# Side-chain recognition between an antibody Fv and ribosomal protein uL30

The target was the bacterial large ribosomal subunit protein uL30: MPGKKAAHTKKTPVKAYNRTAHDGKKSGGTVKIKWVVSFISCTDDMRQTIRGLGLRRMHQVVERQDTPAVRGMIHKVRHLVEVVE

The starting Fv, numbered sequentially along each chain, was: VH: QVQLVQSGAEVKKPGASVKVSCKASGYDFLIGRINWVRQAPGQGLEWMGDILMLNGRTQYDKKFQGRVTMTRDTSISTAYMELSRLRSDDTAVYYCARQWYDLSSGRFGAVWGQGTTVTVSS VL: DIQMTQSPSFLSASVGDRVTITCRASQGISSYLAWYQQKPEKAPKRLIYAASNLQSGVPSRFSGSGSGTEFTLTISSLQPEDFATYYCQQRYSVPYTFGQGTKLEIK

A model of the two together, with the target as the first chain:
């Protein structure tokens, strides 16, 4: 699914952590998430993750607190969503 | 060091087509959008369209609908913008620009290519 | 289409001055606005996204504010390297239109 060249800003091996602080974010930052690819052929786990993010229909944008848990959910469904500004 | 490197300058006659390339490096190519923006000599910036790298879906300004095609080739991390039926008022510098969300930092990045001059003259 | 009107179109100021450039949208765009700086013969550089978020690497003298239809870019203490043309861009709806630009000249 991902392109052959992973351009890995996430290669910084601050390790297996994906739930760290939000460099450059103001206090209590949020993240906006748009659903852009259907989950029709996805597993129930991924569908639950989409619903857990608060996404109810295609092309909906939701605003969530930028937490490690939310980032983990975004990572899990990164092939289905776009983070928007 | 995220970079976008564009193809070189082009001189075209009216009625021809031009295809500008934009090679990306230093990041996951499938993340985010590539925008195409042009600037006629001495003029302001004009958004032409964008392409979502994840699924290849495009959005175009209706001004260019029917003449512009934006594509990507994920195997070589390259986006393309093709403009057909060129006119003299298509003379401009064409930029690709990328923005993306970095999950590790929680910040948005933005980078522009160096620009590609396209001159359309008889 | 949403029209973006910048004012002033041309601005001349001295080093150290506080400079404000405004951008008005023809309809509400929430906070979906970006600011760009462009120096002659160079690609634009994004300064601000989502109306008020400072892009990494941009000096803290730059700030953005506003929502809805009225937005400002402020340079708190103008420096010689700030000579450039500044553009706003709405990113609320396609096409993502730019303002006409504000050329800032340093005296």
């Amino acid at each position: 699914m991902p392109g052959k060249k992973a351009a890995h800003t996430k290669k910084t091996p601050v390790k297996a952590y994906n739930r760290t602080a939000h460099d450059g974010k103001k206090s209590g930052g949020t993240v906006k998430i748009k659903w852009v690819v259907s989950f029709i052929s996805c597993t129930d786990d991924m569908r639950q993750t989409i619903r857990g993010l608060g996404l109810r229909r295609m092309h909906q944008v939701v605003e969530r607190q930028d937490t490690p848990a939310v980032r983990g959910m975004i990572h899990k469904v990164r092939h289905l969503v776009e983070v928007v500004e | 060091q995220v970079q976008l490197v564009q193809s070189g300058a082009e001189v075209k006659k009216p009625g021809a087509s031009v295809k500008v390339s934009c090679k990306a490096s230093g990041y996951d190519f499938l993340i985010g959008r590539i925008n195409w923006v042009r600037q006629a000599p001495g003029q302001g910036l004009e958004w032409m369209g964008d392409i979502l790298m994840l699924n290849g879906r495009t959005q175009y300004d209706k001004k260019f609908q029917g003449r512009v095609t934006m594509t990507r080739d994920t195997s070589i991390s390259t986006a393309y913008m093709e403009l057909s039926r060129l006119r003299s008022d298509d003379t401009a510098v064409y930029y690709c620009a990328r923005q993306w969300y970095d999950l590790s930092s929680g910040r948005f990045g933005a980078v522009w290519g160096q620009g590609t001059t396209v001159t359309v003259s008889s | 289409d949403i029209q973006m009107t910048q004012s002033p179109s041309f601005l001349s100021a001295s080093v150290g001055d506080r400079v404000t450039i405004t951008c008005r949208a023809s309809q509400g765009i929430s906070s979906y606005l970006a600011w760009y700086q462009q120096k002659p013969e160079k690609a634009p550089k994004r300064l601000i996204y989502a109306a008020s978020n400072l892009q990494s690497g941009v000096p803290s003298r730059f700030s953005g504010s506003g929502s809805g239809t009225e937005f400002t870019l402020t340079i708190s203490s103008l420096q010689p390297e700030d000579f450039a043309t500044y553009y706003c861009q709405q990113r609320y709806s396609v096409p993502y239109t730019f303002g006409q630009g504000t050329k800032l000249e340093i005296k």

None of these binders was made or assayed; their structures and binding effects are all predictions.

## The heavy-chain loops

The first variant changed H:tyrosine 101 to alanine in CDR-H3 (H: and L: mark the binder's heavy and light chains; target residues have no prefix). The tyrosine had rested against Val31 and Val83 and hydrogen-bonded to Asp66. Against the starting design, the swap lost on predicted binding. No reliable bound arrangement emerged, probably because a methyl group could neither cover the valines nor reach the aspartate.

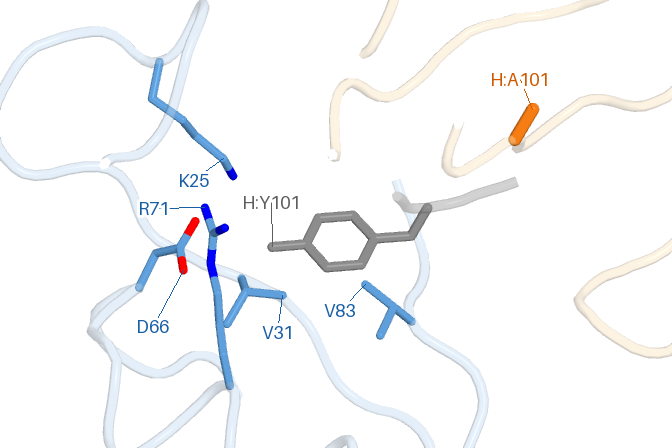
H:Tyrosine 101 to alanine, laid onto the earlier pose near Val31, Asp66 and Val83, with the old side chain gray, the new one orange and target residues blue. Dashes in these pictures mark polar contacts in a single prediction; only those that persist from model to model count as bonds in the text.

Further along the loop came H:serine 104 to arginine, where the serine had grazed Arg71. The swap left an about equally good predicted binder and was not kept. The pose shifted and the residue's backbone hydrogen-bonded to Arg71, but the long side chain apparently added little.

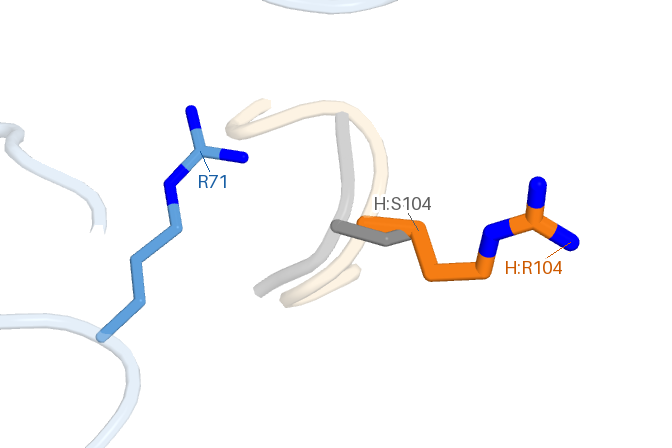
H:Serine 104 to arginine beside Arg71, with the old binder laid onto the new pose.

In CDR-H2, H:leucine 52 to isoleucine altered a residue lying against Val36 and Glu82. The swap made the Fv a more potent predicted binder, and this variant became the working design. H:Ile52 only brushed Val36 and Val37, but in the shifted pose H:Asp28 hydrogen-bonded to His79, H:Ile31 met Arg78 and His79, and H:Arg33 escaped the like charge of Lys34. The benefit probably came from this reseating.

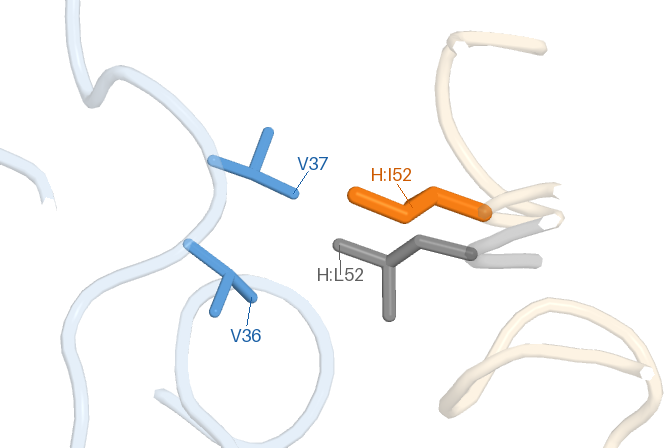
H:Leucine 52 to isoleucine near Val36 and Val37, with the old binder laid onto the new pose.

## Around the target's acidic C-terminus

The next variant changed H:arginine 33 to asparagine in CDR-H1, where the arginine had formed a salt bridge with Glu82. Against the working design, it lost heavily on predicted binding. The Fv could not be placed with confidence, plausibly because a short, neutral amide lacked the reach and charge to hold the glutamate.

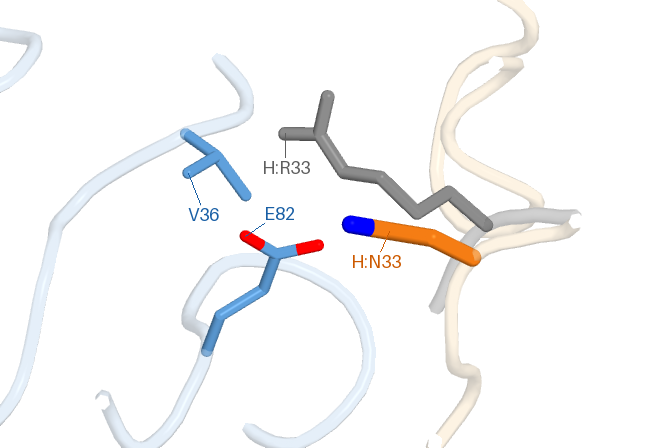
H:Arginine 33 to asparagine, laid onto the earlier pose beside Val36 and Glu82.

In CDR-H3, H:phenylalanine 108 to arginine replaced a ring lying across Val83, Val84 and Glu85. The swap left a weaker predicted binder. The arginine merely skimmed Thr30, Val31, Asp66 and Val83. As the Fv moved, H:Gln99 settled against Glu85 and H:Tyr101 against Arg71, but H:Asp28 and H:Ile31 let go of His79. A long, flexible chain seemed to fit this site less well than a compact ring.

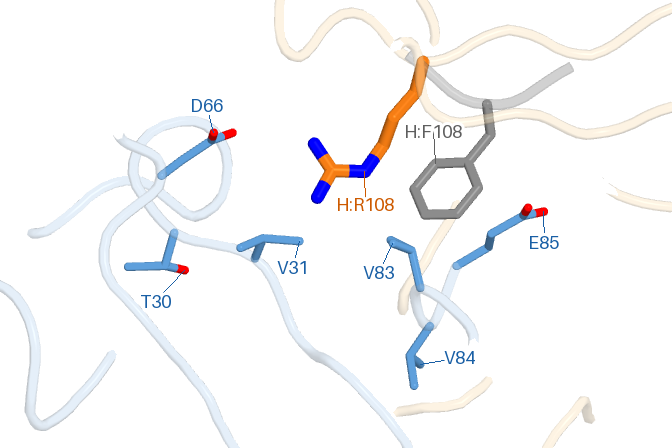
H:Phenylalanine 108 to arginine among Thr30, Val31, Asp66, Val83, Val84 and Glu85.

## The basic helix and the adjoining strand

Another CDR-H3 variant changed H:serine 105 to leucine, at a position in faint contact with Arg71. The Fv was predicted to be about equally potent, so the working design stood. Leucine made the same faint contact, suggesting that it found little surface to bury.

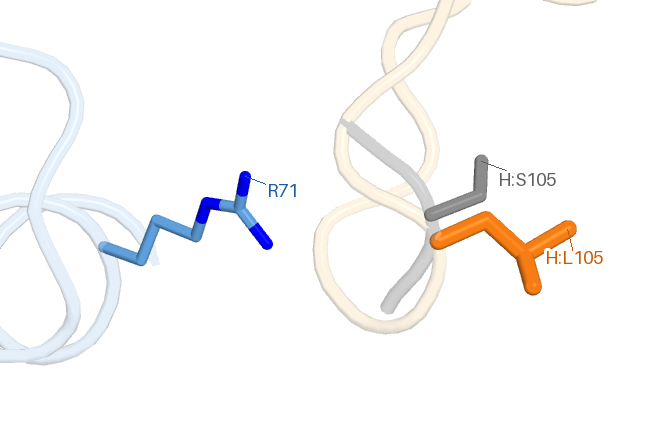
H:Serine 105 to leucine beside Arg71.

In CDR-H1, H:leucine 30 to tyrosine replaced a residue that had just reached His79. Against the working design, the swap lost on modelled binding. The tyrosine only grazed Arg78, and the altered pose separated H:Asp28 and H:Ile31 from His79. The larger ring may have unseated its neighbours while offering little itself.

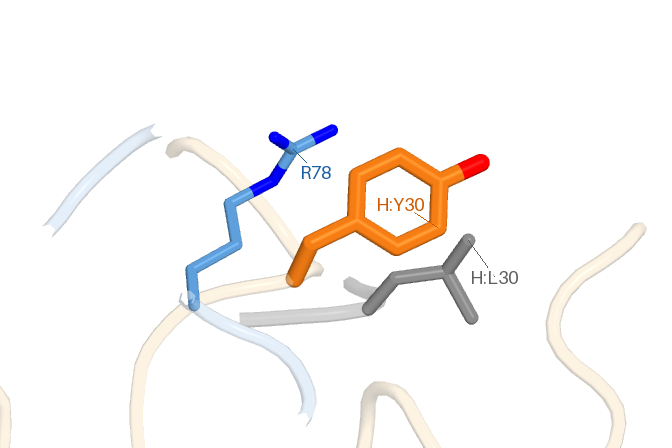
H:Leucine 30 to tyrosine near Arg78, with the old binder laid onto the new pose.

One position along, H:isoleucine 31 to aspartate changed a side chain nestled against Arg78 and His79. The swap left a binder expected to be weaker. The aspartate found no lasting partner, and although the shifted pose brought H:Leu54 against Arg78, the bond from H:Asp28 to His79 was lost. Nonpolar contact apparently mattered more here than a charge opposite to the arginine's.

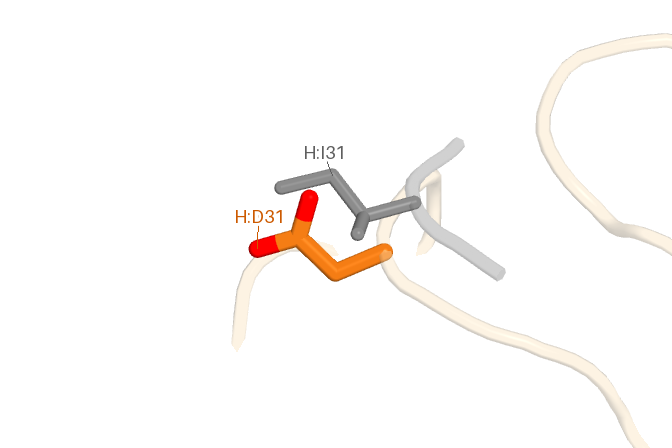
H:Isoleucine 31 to aspartate, with the old binder laid onto the new pose and no target residue near enough to draw.

The salt bridge to Glu82 was again the site of a swap, H:arginine 33 to histidine. This rendered the Fv far less potent in prediction. No dependable complex was obtained. Histidine is shorter than arginine and mostly uncharged at neutral pH, so it probably could not sustain the ion pair.

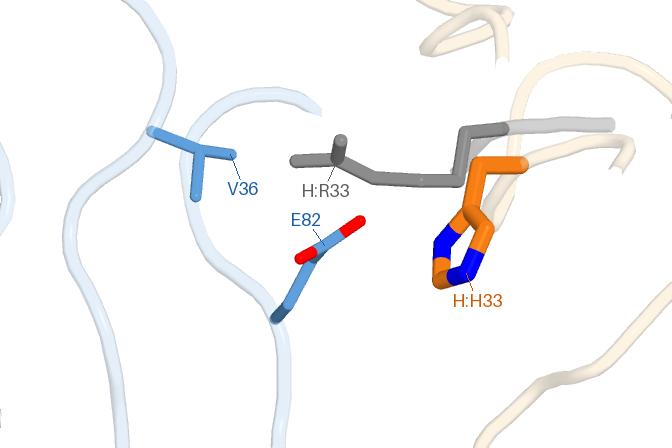
H:Arginine 33 to histidine, laid onto the earlier pose beside Val36 and Glu82.

The following variant combined H:leucine 54 to valine in CDR-H2 with H:leucine 103 to phenylalanine in CDR-H3. H:Leu54 had leaned on Val37 and His79, while H:Leu103 had lain against Arg71, Ile74 and His75, with a backbone hydrogen bond to Arg71. Against the working design, the pair won on predicted binding, and both swaps were carried forward. In the new pose H:Val54 retained only Val37, and H:Phe103 left Arg71 to cover Ile74, His75 and Arg78. A broad ring may have suited the helix face, but neither swap could be credited alone.

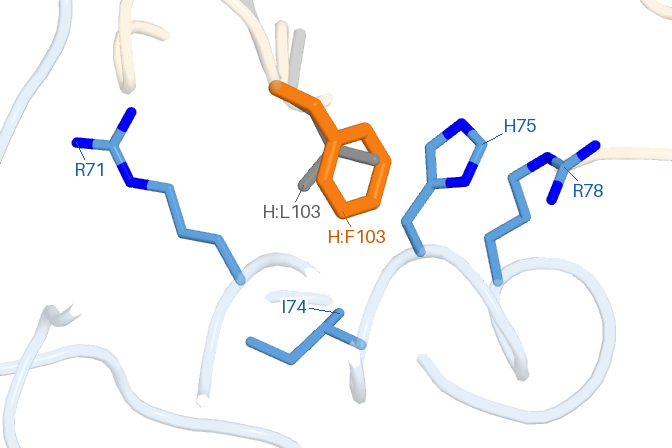
H:Leucine 103 to phenylalanine with Arg71, Ile74, His75 and Arg78.

Next, H:phenylalanine 103 to tyrosine added a hydroxyl to the ring covering Ile74, His75 and Arg78. The swap left a comparable predicted binder, and phenylalanine stayed. The pose adjusted so that the tyrosine lay against Arg71 and His75, H:Tyr101 reached Ile74, and the H:Ser104 backbone hydrogen-bonded to Arg71. The exchanged contacts seemed to balance.

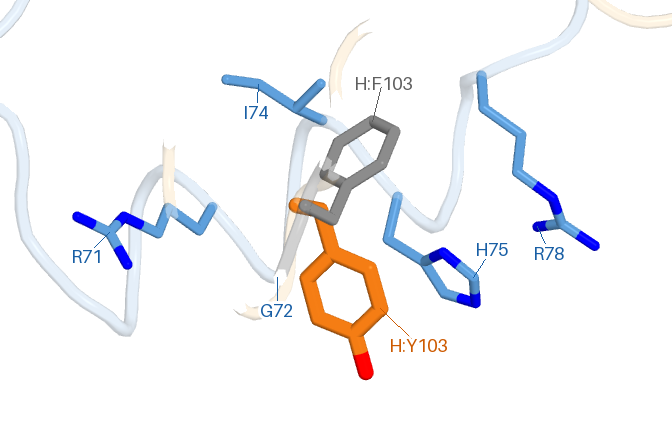
H:Phenylalanine 103 to tyrosine with Arg71, Gly72, Ile74, His75 and Arg78.

## CDR-H3 and the neighbouring loops

The swap of H:tyrosine 101 to asparagine replaced a ring that, in the working design, rested on Val83. It made the Fv a far less potent predicted binder. Asparagine scarcely reached Val83, and H:Phe108 came away from Val84 and Glu85. The shifted pose set H:Gln99 and L:Arg91 against Glu85 and hydrogen-bonded the backbones of L:Ala50 and Glu85, but these contacts apparently could not replace the aromatic packing.

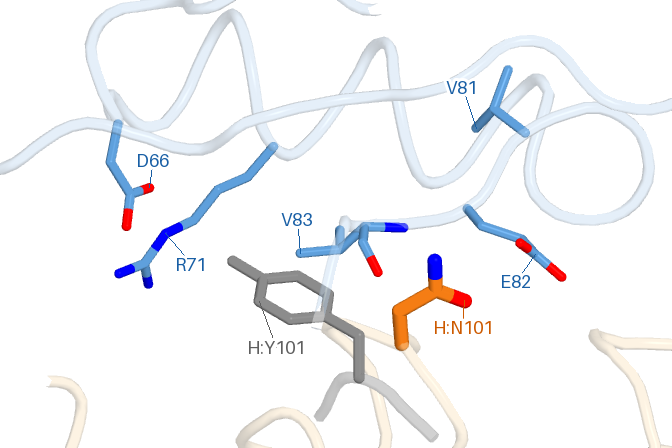
H:Tyrosine 101 to asparagine among Asp66, Arg71, Val81, Glu82 and Val83.

The next variant changed H:serine 105 to arginine, where the serine still brushed Arg71. Against the working design, it lost on computed binding. The pose moved, yet the arginine made the same light contact, so the contacts did not explain the result. Repulsion from Arg71 was one possibility.

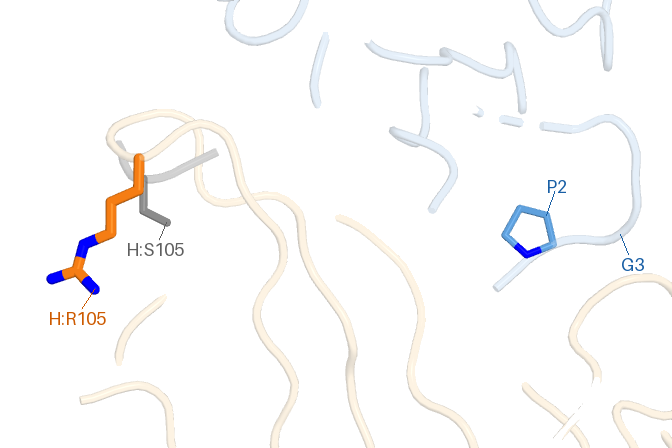
H:Serine 105 to arginine, shown with the target's Pro2 and Gly3.

Then H:phenylalanine 108 to histidine altered the ring spanning Val83, Val84 and Glu85. The swap left a stronger predicted binder and entered the working design. Histidine gave up the valines but both lay against Glu85 and hydrogen-bonded to it. In the adjusted pose, H:Tyr101 gained contact with Val31 and Arg71 and a hydrogen bond to Asp66. Imidazole probably suited the site by combining a flat face with a donor for the acidic terminal residue.

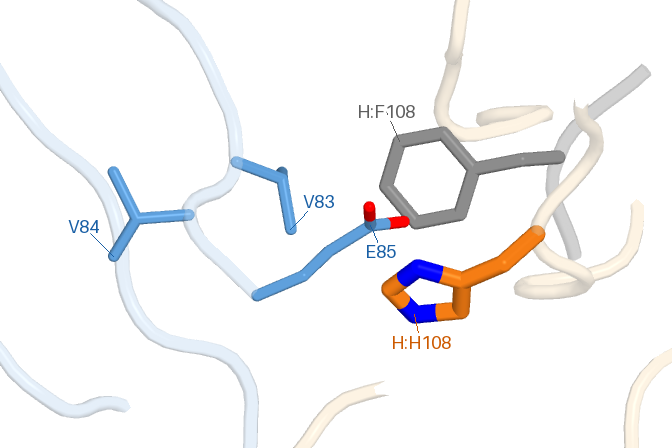
H:Phenylalanine 108 to histidine beside Val83, Val84 and Glu85.

Another variant paired H:arginine 33 to glutamine with L:tyrosine 92 to histidine in CDR-L3. The arginine had held its salt bridge to Glu82, and the tyrosine had skimmed His8. Together the swaps rendered the Fv far less potent in prediction. H:Gln33 hydrogen-bonded to Glu82, L:His92 had no consistent partner, and the shifted pose drew L:Tyr32 off Glu85. Given the other swaps at H:Arg33, the missing charge was the likelier cause, although this variant did not isolate it.

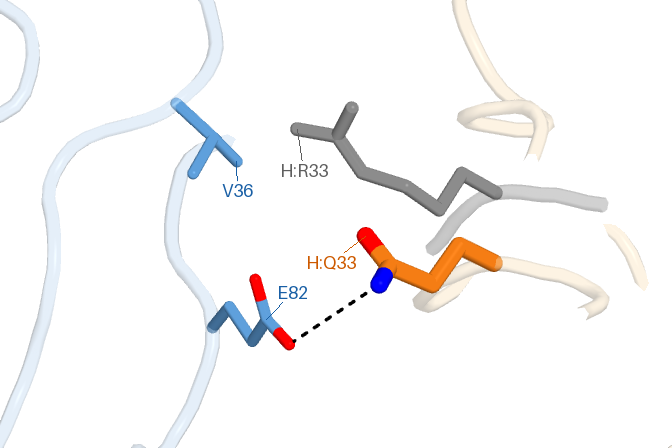
H:Arginine 33 to glutamine beside Val36 and Glu82.

## The interface as a whole

The best design carried H:Ile52, H:Val54, H:Phe103 and H:His108, and was predicted to bind far better than the start, through a confidently modelled interface.

Its sequence was: VH: QVQLVQSGAEVKKPGASVKVSCKASGYDFLIGRINWVRQAPGQGLEWMGDIIMVNGRTQYDKKFQGRVTMTRDTSISTAYMELSRLRSDDTAVYYCARQWYDFSSGRHGAVWGQGTTVTVSS VL: DIQMTQSPSFLSASVGDRVTITCRASQGISSYLAWYQQKPEKAPKRLIYAASNLQSGVPSRFSGSGSGTEFTLTISSLQPEDFATYYCQQRYSVPYTFGQGTKLEIK

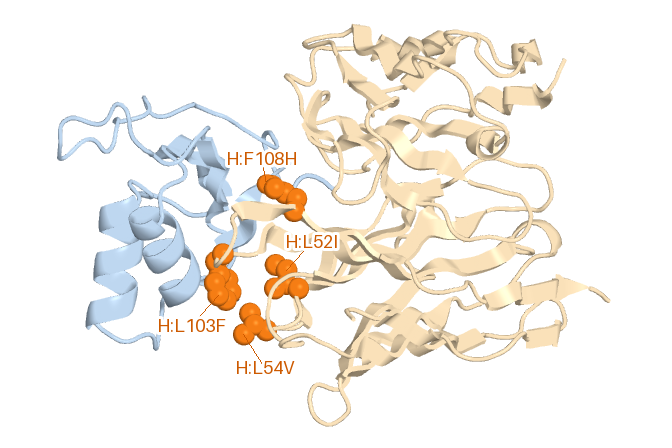
The whole final complex, with the target pale blue, the binder pale orange and side chains that differ from the start as orange spheres.

At the target's acidic C-terminus, the predictions favored H:Arg33 for its salt bridge to Glu82 and a hydrogen-bonding ring, H:His108, at Glu85. That glutamate also paired with L:Arg46 and was enclosed by L:Tyr32, L:Tyr49 and L:Ala50, none of which was varied. Nearby they favored a large aromatic residue, H:Tyr101, to cover Val31 and Val83 and bond to Asp66.

Along the basic helix, they favored nonpolar H:Ile31 and a pose that let H:Asp28 bond to His79. H:Phe103 was preferred together with H:Val54, and tyrosine served about as well as that phenylalanine. Beta-branched H:Ile52 was preferred to leucine, apparently for how it seated the Fv.

The predictions disfavored neutral replacements for H:Arg33, small ones for H:Tyr101, aspartate at H:31, tyrosine at H:30, and arginine at H:105 or H:108. The larger side chains tried in place of the peripheral H:Ser104 and H:Ser105 brought no predicted gain.